# Nanobody design against an unannotated Actinomycetota protein

The target was an unannotated protein from Actinomycetota: MGQTAGMDRSNPSLGCTYFNQLSYRYVAGDADAILELDVTDDLRGPNGGVHAGITSVLADVAGAMAIAARTERGGATSSVSVHCLAPAKVGPLRATANMLRASKNSAIADVQVTDVGNDGRLVAVAHITCGLFAAS

The starting nanobody, numbered sequentially along its chain, was: QVQLQESGGGLVQPGGSLRLSCAASGSTFIFDFMGWYRQDPGKGRELVALIDIGGGTNYAGSVKGRFTISRDNAKNTVYLEMSSLKPEDTAVYYCNAFTFPSPSLFGLFWGQGTQVTVSS

A model of the two together, with the target as the first chain:
């Protein structure tokens, strides 16, 4: 446990306790990255829809994965712009991400979030901008 | 500092089997996805197999039914069991790992590659 200050080595997901419960599923397809997230009741806000913060984290992760796949580099998100278009009710939520552009040390991805269990309804659109670390 | 080291490549006859391993060292990050890619000379890397935290897998169509990916989180290691190998599987195989150590950070790590050659 001494090596896991701020991160738990026995938990392979995230070091952040608020997001440890999120289990992203990779989906093969024609985008740079497609991730799905099952909707559980603990993700819902007072109106019964998935909290916009959860949708935003899903978009950020999918965008980052798309950028990583295209650039083969890790990085850090510098901005997250999310427009919530409709309540996300049923799930799974599917984030479909494509890198739009990369510069020397930055990149931007487009992400569309659909509610698969609600006829694929578009529930959010996002742009994710990342700074890129040096290639390893 | 994170290092990924592949092992298990080599020369094998068609129809043969190999087991690739990739061990991560120096990591304080939890890997959300681990996978295997391969690369022919003069081409980009193509995904062979990917495994997520929960054990969910994805395979390229050309390897489904012949290759099996697995991971051992206690050893921070990913494996690729390759069977019924064909000359078309000849490539350099790269291990990678992708992680979100926090919501705003992502890490992508690559191994150095291991050669698999399938020839009679």

All structures and binding outcomes here were predictions drawn from modelled interfaces, not measurements.

## Variant 1: F33L, F106Y, G107H

Binder F33 lay against target L35 and M65, while G107 grazed target G74. Binder F106 nestled among target A64, A68, G74, G75 and C130, sharing a backbone hydrogen bond with G75.

Predicted binding was reduced, and the starting design was kept. The variant could not be placed reliably on the target, so no contacts explained the loss.

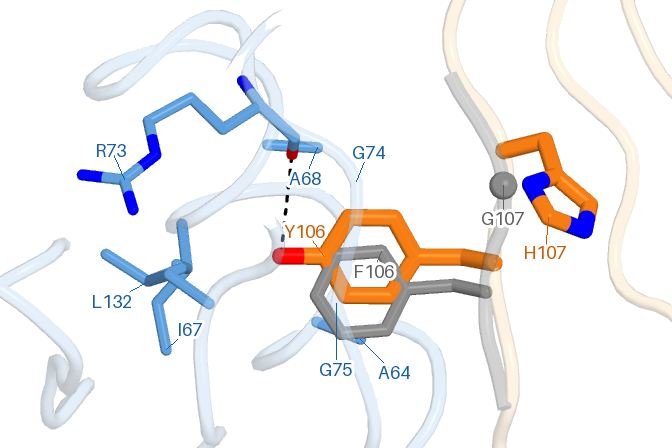
F106Y and G107H near target A64, A68 and G74, with old side chains gray, new ones orange and target residues blue. Each close-up shows one of several predicted models, with close polar atoms joined by dashes; a bond that most other predictions lack is treated as absent in the text.

## Variant 2: N58R, F100L

In CDR2, N58 rested on target Y26 and hydrogen-bonded to its backbone. In CDR3, F100 touched target V61.

Predicted affinity fell, leaving the starting design in place. The binding geometry was again too uncertain to interpret.

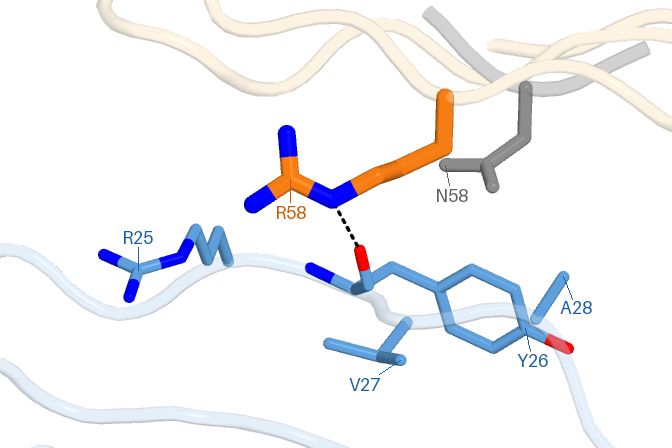
N58R beside target R25, Y26, V27 and A28.

## Variant 3: F98L, G107L

Both replacements were in CDR3, where F98 contacted target M65 and A68, and G107 only brushed target G74.

Predicted affinity rose sharply, and both were carried forward. L98 kept the contact with target M65, and L107 reached target F133. Binder F29 gained target L14, binder F100 gained target A64, and binder W110 hydrogen-bonded to the backbone of target E72. Leucine at 107 probably supplied hydrophobic surface that glycine lacked, while the smaller residue at 98 may have let the loop settle. Neither was tested alone.

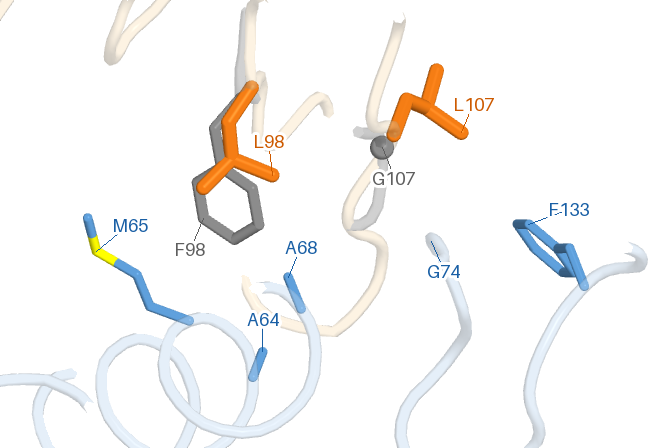
F98L and G107L with target M65, A68 and F133.

## Variant 4: S104L, L108F

In CDR3, S104 shared a backbone hydrogen bond with target T77, and L108 lay along target E72 and R73.

By the model, this variant was much less likely to bind than the best design so far. L104 kept the bond and added packing against target T77, F108 traded target R73 for A68, and binder F29 left target L14. The larger side chains may have fitted poorly, though the contacts did not explain so large a drop.

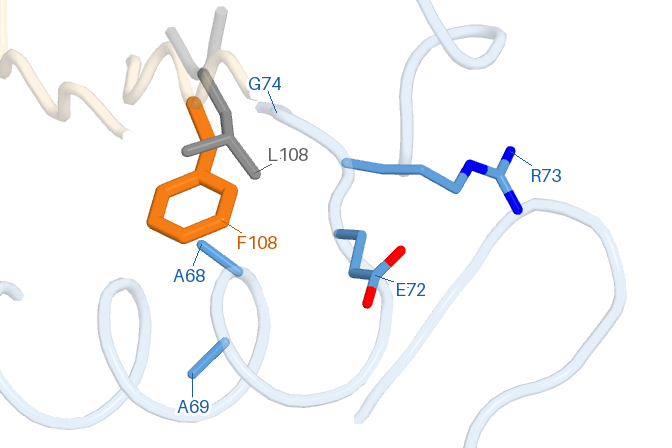
L108F near target A68, E72 and R73.

## Variant 5: D32R, L50Q, S104R

D32 in CDR1 formed a salt bridge with target R9, L50 in CDR2 leaned on target Y26, and S104 made its backbone bond with target T77.

Together, the replacements were predicted to impair binding. R32 met target Y24 and the L22 backbone, Q50 stayed on target Y26, and R104 added a hydrogen bond to target T77. These contacts perhaps failed to offset a lost salt bridge and a more polar residue at 50.

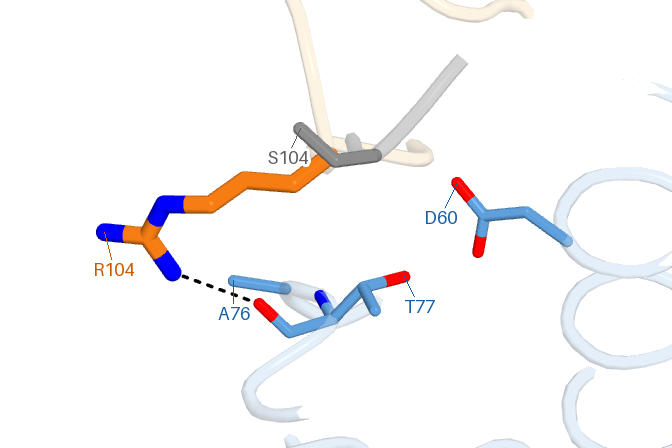
S104R with target D60, A76 and T77.

## Variant 6: N58R, F100Y

In the best design so far, N58 touched target Y26 and A28 and hydrogen-bonded to both backbones. Binder F100 covered target V61 and A64.

Predicted affinity fell steeply. R58 exchanged its bonds for others with target Y26 and A31. Y100 hydrogen-bonded to the target backbone at L14, V61 and M65 but lost A64. Burying polar groups costs their interactions with water, which the new bonds may not have repaid.

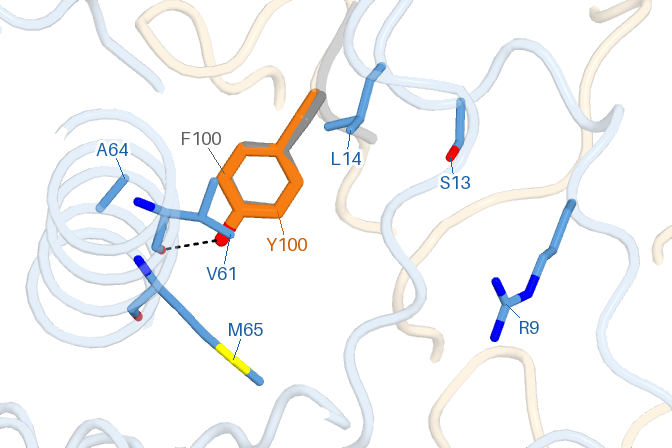
F100Y among target L14, V61, A64 and M65.

## Variant 7: L105I, L107G

Both CDR3 leucines rested against target F133.

Predicted binding was greatly reduced. I105 still reached target F133, but G107 had no stable partner, and binder P103 and F29 lost target F19 and L14, respectively. This supported a role for L107 in the earlier gain, although isoleucine's branching near the backbone could also have disturbed the loop.

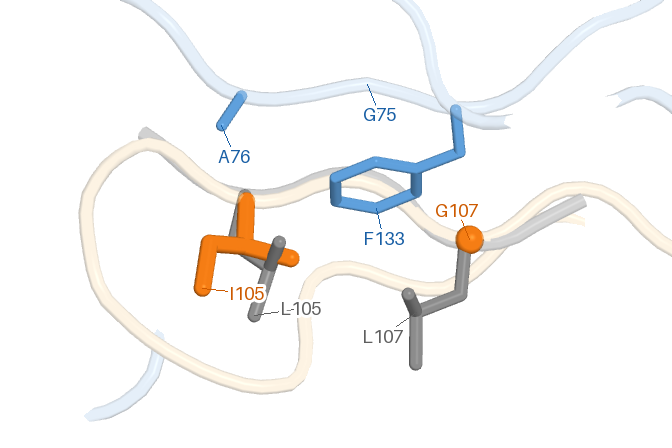
L105I and L107G beside target G75, A76 and F133.

## Variant 8: D52F, F106S

D52 in CDR2 skimmed target R25 and Y26. In CDR3, F106 filled the site lined by target A64, A68, G74, G75 and C130.

The pair was predicted to impair binding severely. S106 hydrogen-bonded to target G75 but lost the ring's packing. F52 met target Y26 and M65, while the nanobody shifted and its L50 and N58 left Y26. Small target residues leave room for a large side chain, and serine probably left that space empty.

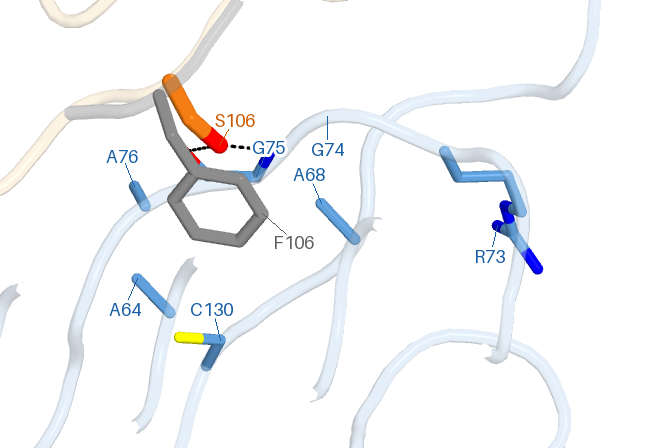
F106S amid target A64, A68, G74, G75 and C130.

## Variant 9: I30Y, L105A

I30 in CDR1 made marginal contact with target L14, and L105 in CDR3 pressed against target F133.

The model made this variant less likely to bind. Y30 only grazed target R9, N11 and S13, and A105 no longer reached target F133. Shortening the leucine likely removed useful hydrophobic contact, with little gained from the tyrosine.

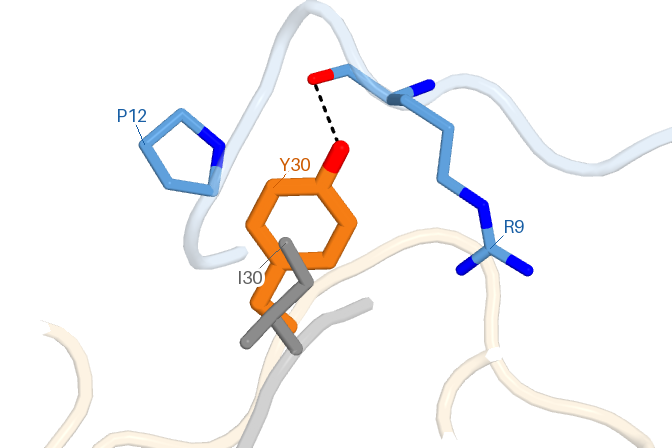
I30Y near target R9 and P12.

## Variant 10: L50Y, G55V, S102G

In CDR2, L50 contacted target Y26 and G55 had no lasting partner. S102 in CDR3 lightly touched target C16.

A large fall in predicted affinity followed. Y50 contacted target Y26 and M65, while V55 and G102 made no consistent contact. Binder W110 lost its bond to target E72, and binder F29 left target L14. Extra bulk at 50 or altered loop flexibility could have been responsible.

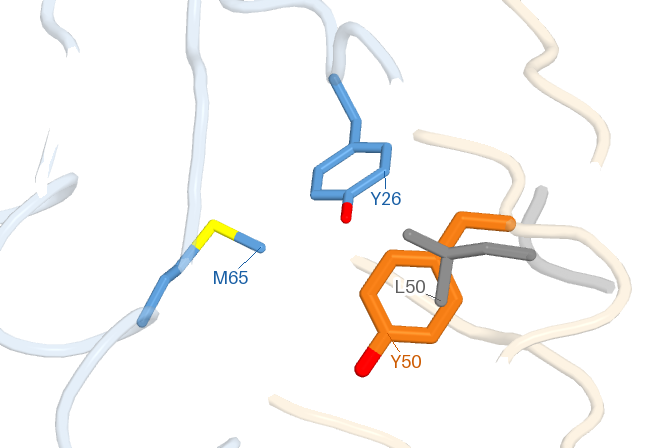
L50Y with target Y26 and M65.

## Variant 11: L50H, S102L

Binder L50, against target Y26, and binder S102, at the edge of target C16, were replaced again.

Predicted binding was reduced. H50 lost steady contact, and L102 merely brushed target L14. Binder D52 picked up target Y26, and target M65 passed from binder L98 to F100. Glutamine, tyrosine and histidine at 50 had all accompanied losses, suggesting that leucine suited the target's Y26 ring, although none was tested alone.

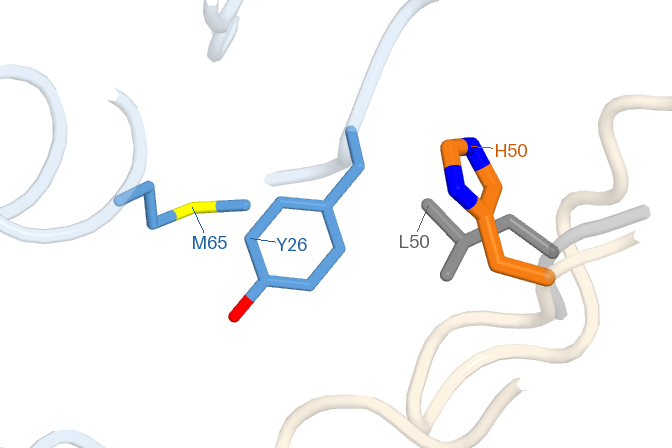
L50H beside target Y26 and M65.

## Variant 12: F100M, F106T

These CDR3 rings lay along a target helix, F100 at its V61 and A64, and F106 in the site around its A64 and A68.

Predicted affinity dropped markedly. M100 retained only target V61, and T106 only the backbone bond with target G75. As with serine at 106, that bond survived, so the missing aromatic packing was a likelier cause.

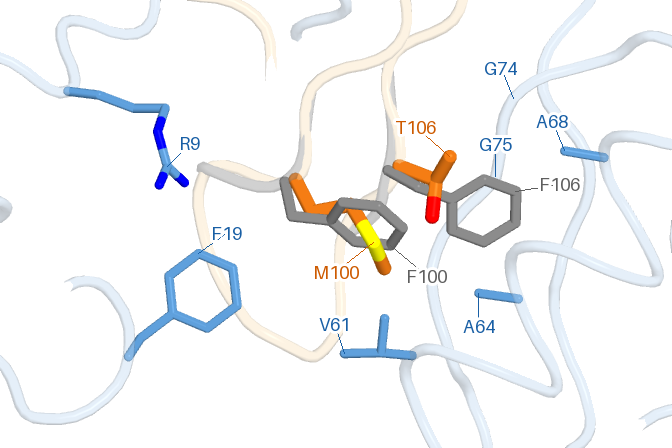
F106T and F100M with target V61, A64, A68 and G75.

## Variant 13: T28R, D52E, G56S

T28 in CDR1 scarcely reached target L14. In CDR2, D52 skimmed target R25 and Y26, and G56 had no regular contact.

Predicted binding was essentially unchanged, and the replacements were not kept. R28 formed a salt bridge with target D8, E52 engaged target R25 and the Y26 backbone, and S56 found no partner. Competition from water may have left these polar contacts little net value. Binder F29 lost target L14 here too, so that contact alone was unlikely to explain earlier declines.

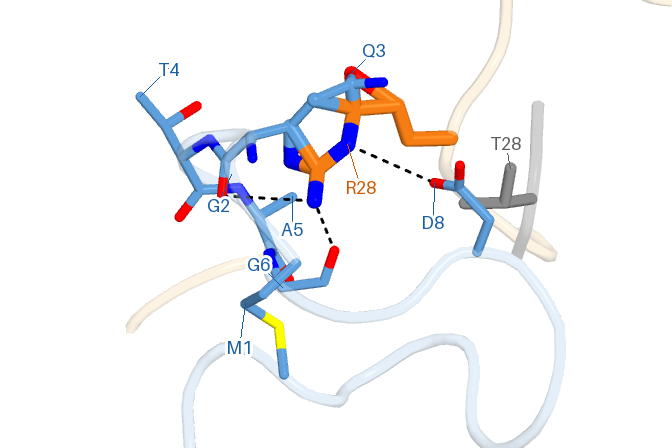
T28R near target T4, G6 and D8.

## Variant 14: F100L, P103R

Within CDR3, F100 covered target V61 and A64, and P103 sat against target F19 and V57.

This variant was far less likely to bind, by the model. L100 lost target A64, and R103 lost target V57. A smaller side chain at 100, or a flexible, charged residue replacing proline on a hydrophobic patch, plausibly loosened the fit.

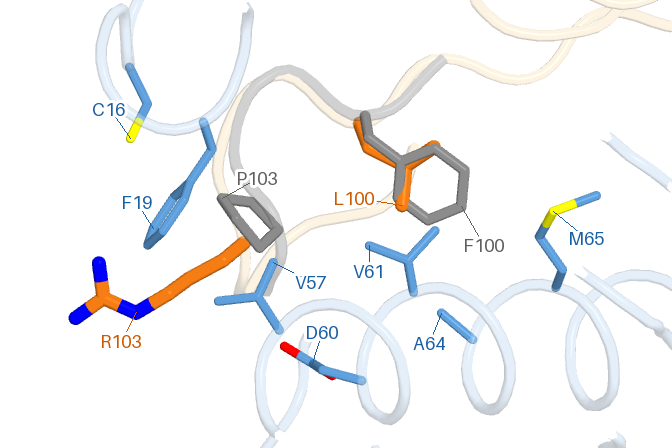
P103R and F100L with target F19, V57, V61 and A64.

## Variant 15: I53D, G54R, G56R

In CDR2, I53 touched target M7, while neither glycine made persistent contact.

Predicted binding improved, and all three replacements were kept. D53 only grazed target G6 and M7, but R54 packed against and hydrogen-bonded to target S23. R56 bonded to the target Y24 backbone and lay against target R25 despite their like charges. Binder F100 also gained target M65. The long arginines probably extended the interface, though the individual contributions were not separated.

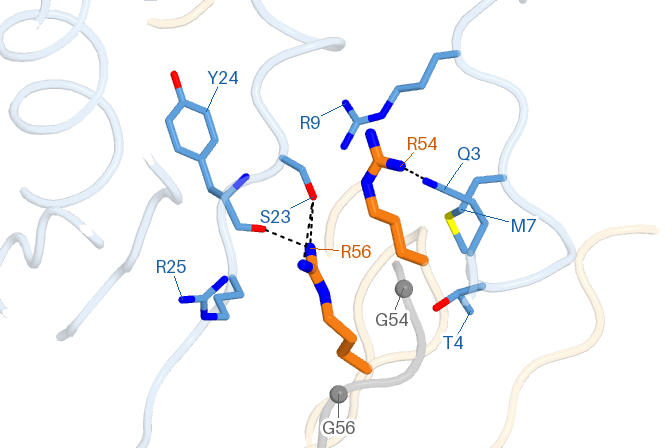
G54R and G56R beside target S23, Y24 and R25.

## The final design

Variant 15 was the best overall, carrying I53D, G54R, G56R, F98L and G107L. Its interface was modelled with confidence, and its predicted binding was greatly improved over the start.

Its sequence was: QVQLQESGGGLVQPGGSLRLSCAASGSTFIFDFMGWYRQDPGKGRELVALIDDRGRTNYAGSVKGRFTISRDNAKNTVYLEMSSLKPEDTAVYYCNALTFPSPSLFLLFWGQGTQVTVSS

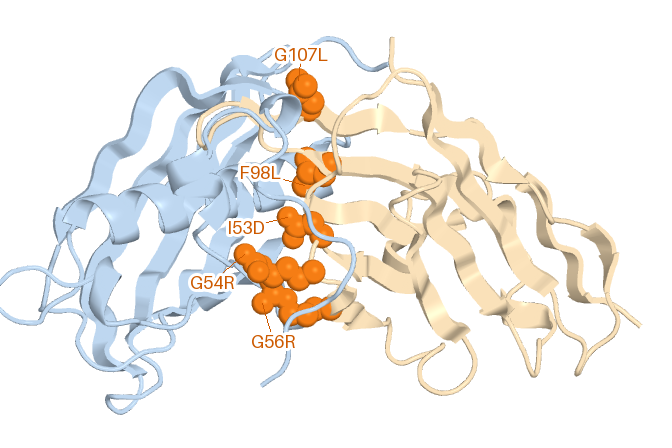
The final complex, with the target pale blue, the binder pale orange and side chains that differ from the start as orange spheres.

## What this target wanted from a binder

The predictions favored a hydrophobic CDR3: phenylalanine at 106 in the site around target A68 and G75, phenylalanine at 100 over target V61 and A64, and proline at 103 against target F19 and V57. Leucines suited binder positions 105 and 107 at target F133, 98 at target M65, and 108 at target E72 and R73. Backbone bonds joined binder S104 and F106 to target T77 and G75.

In CDR2, they favored L50 and N58 around target Y26, plus arginines at 54 and 56, introduced with D53, reaching target S23 to R25.

Although replacements always came in groups, the predictions argued against shrinking binder residues 100, 105, 106 or 107, enlarging 104 or 108, and trading hydrophobic packing for extra hydrogen bonds.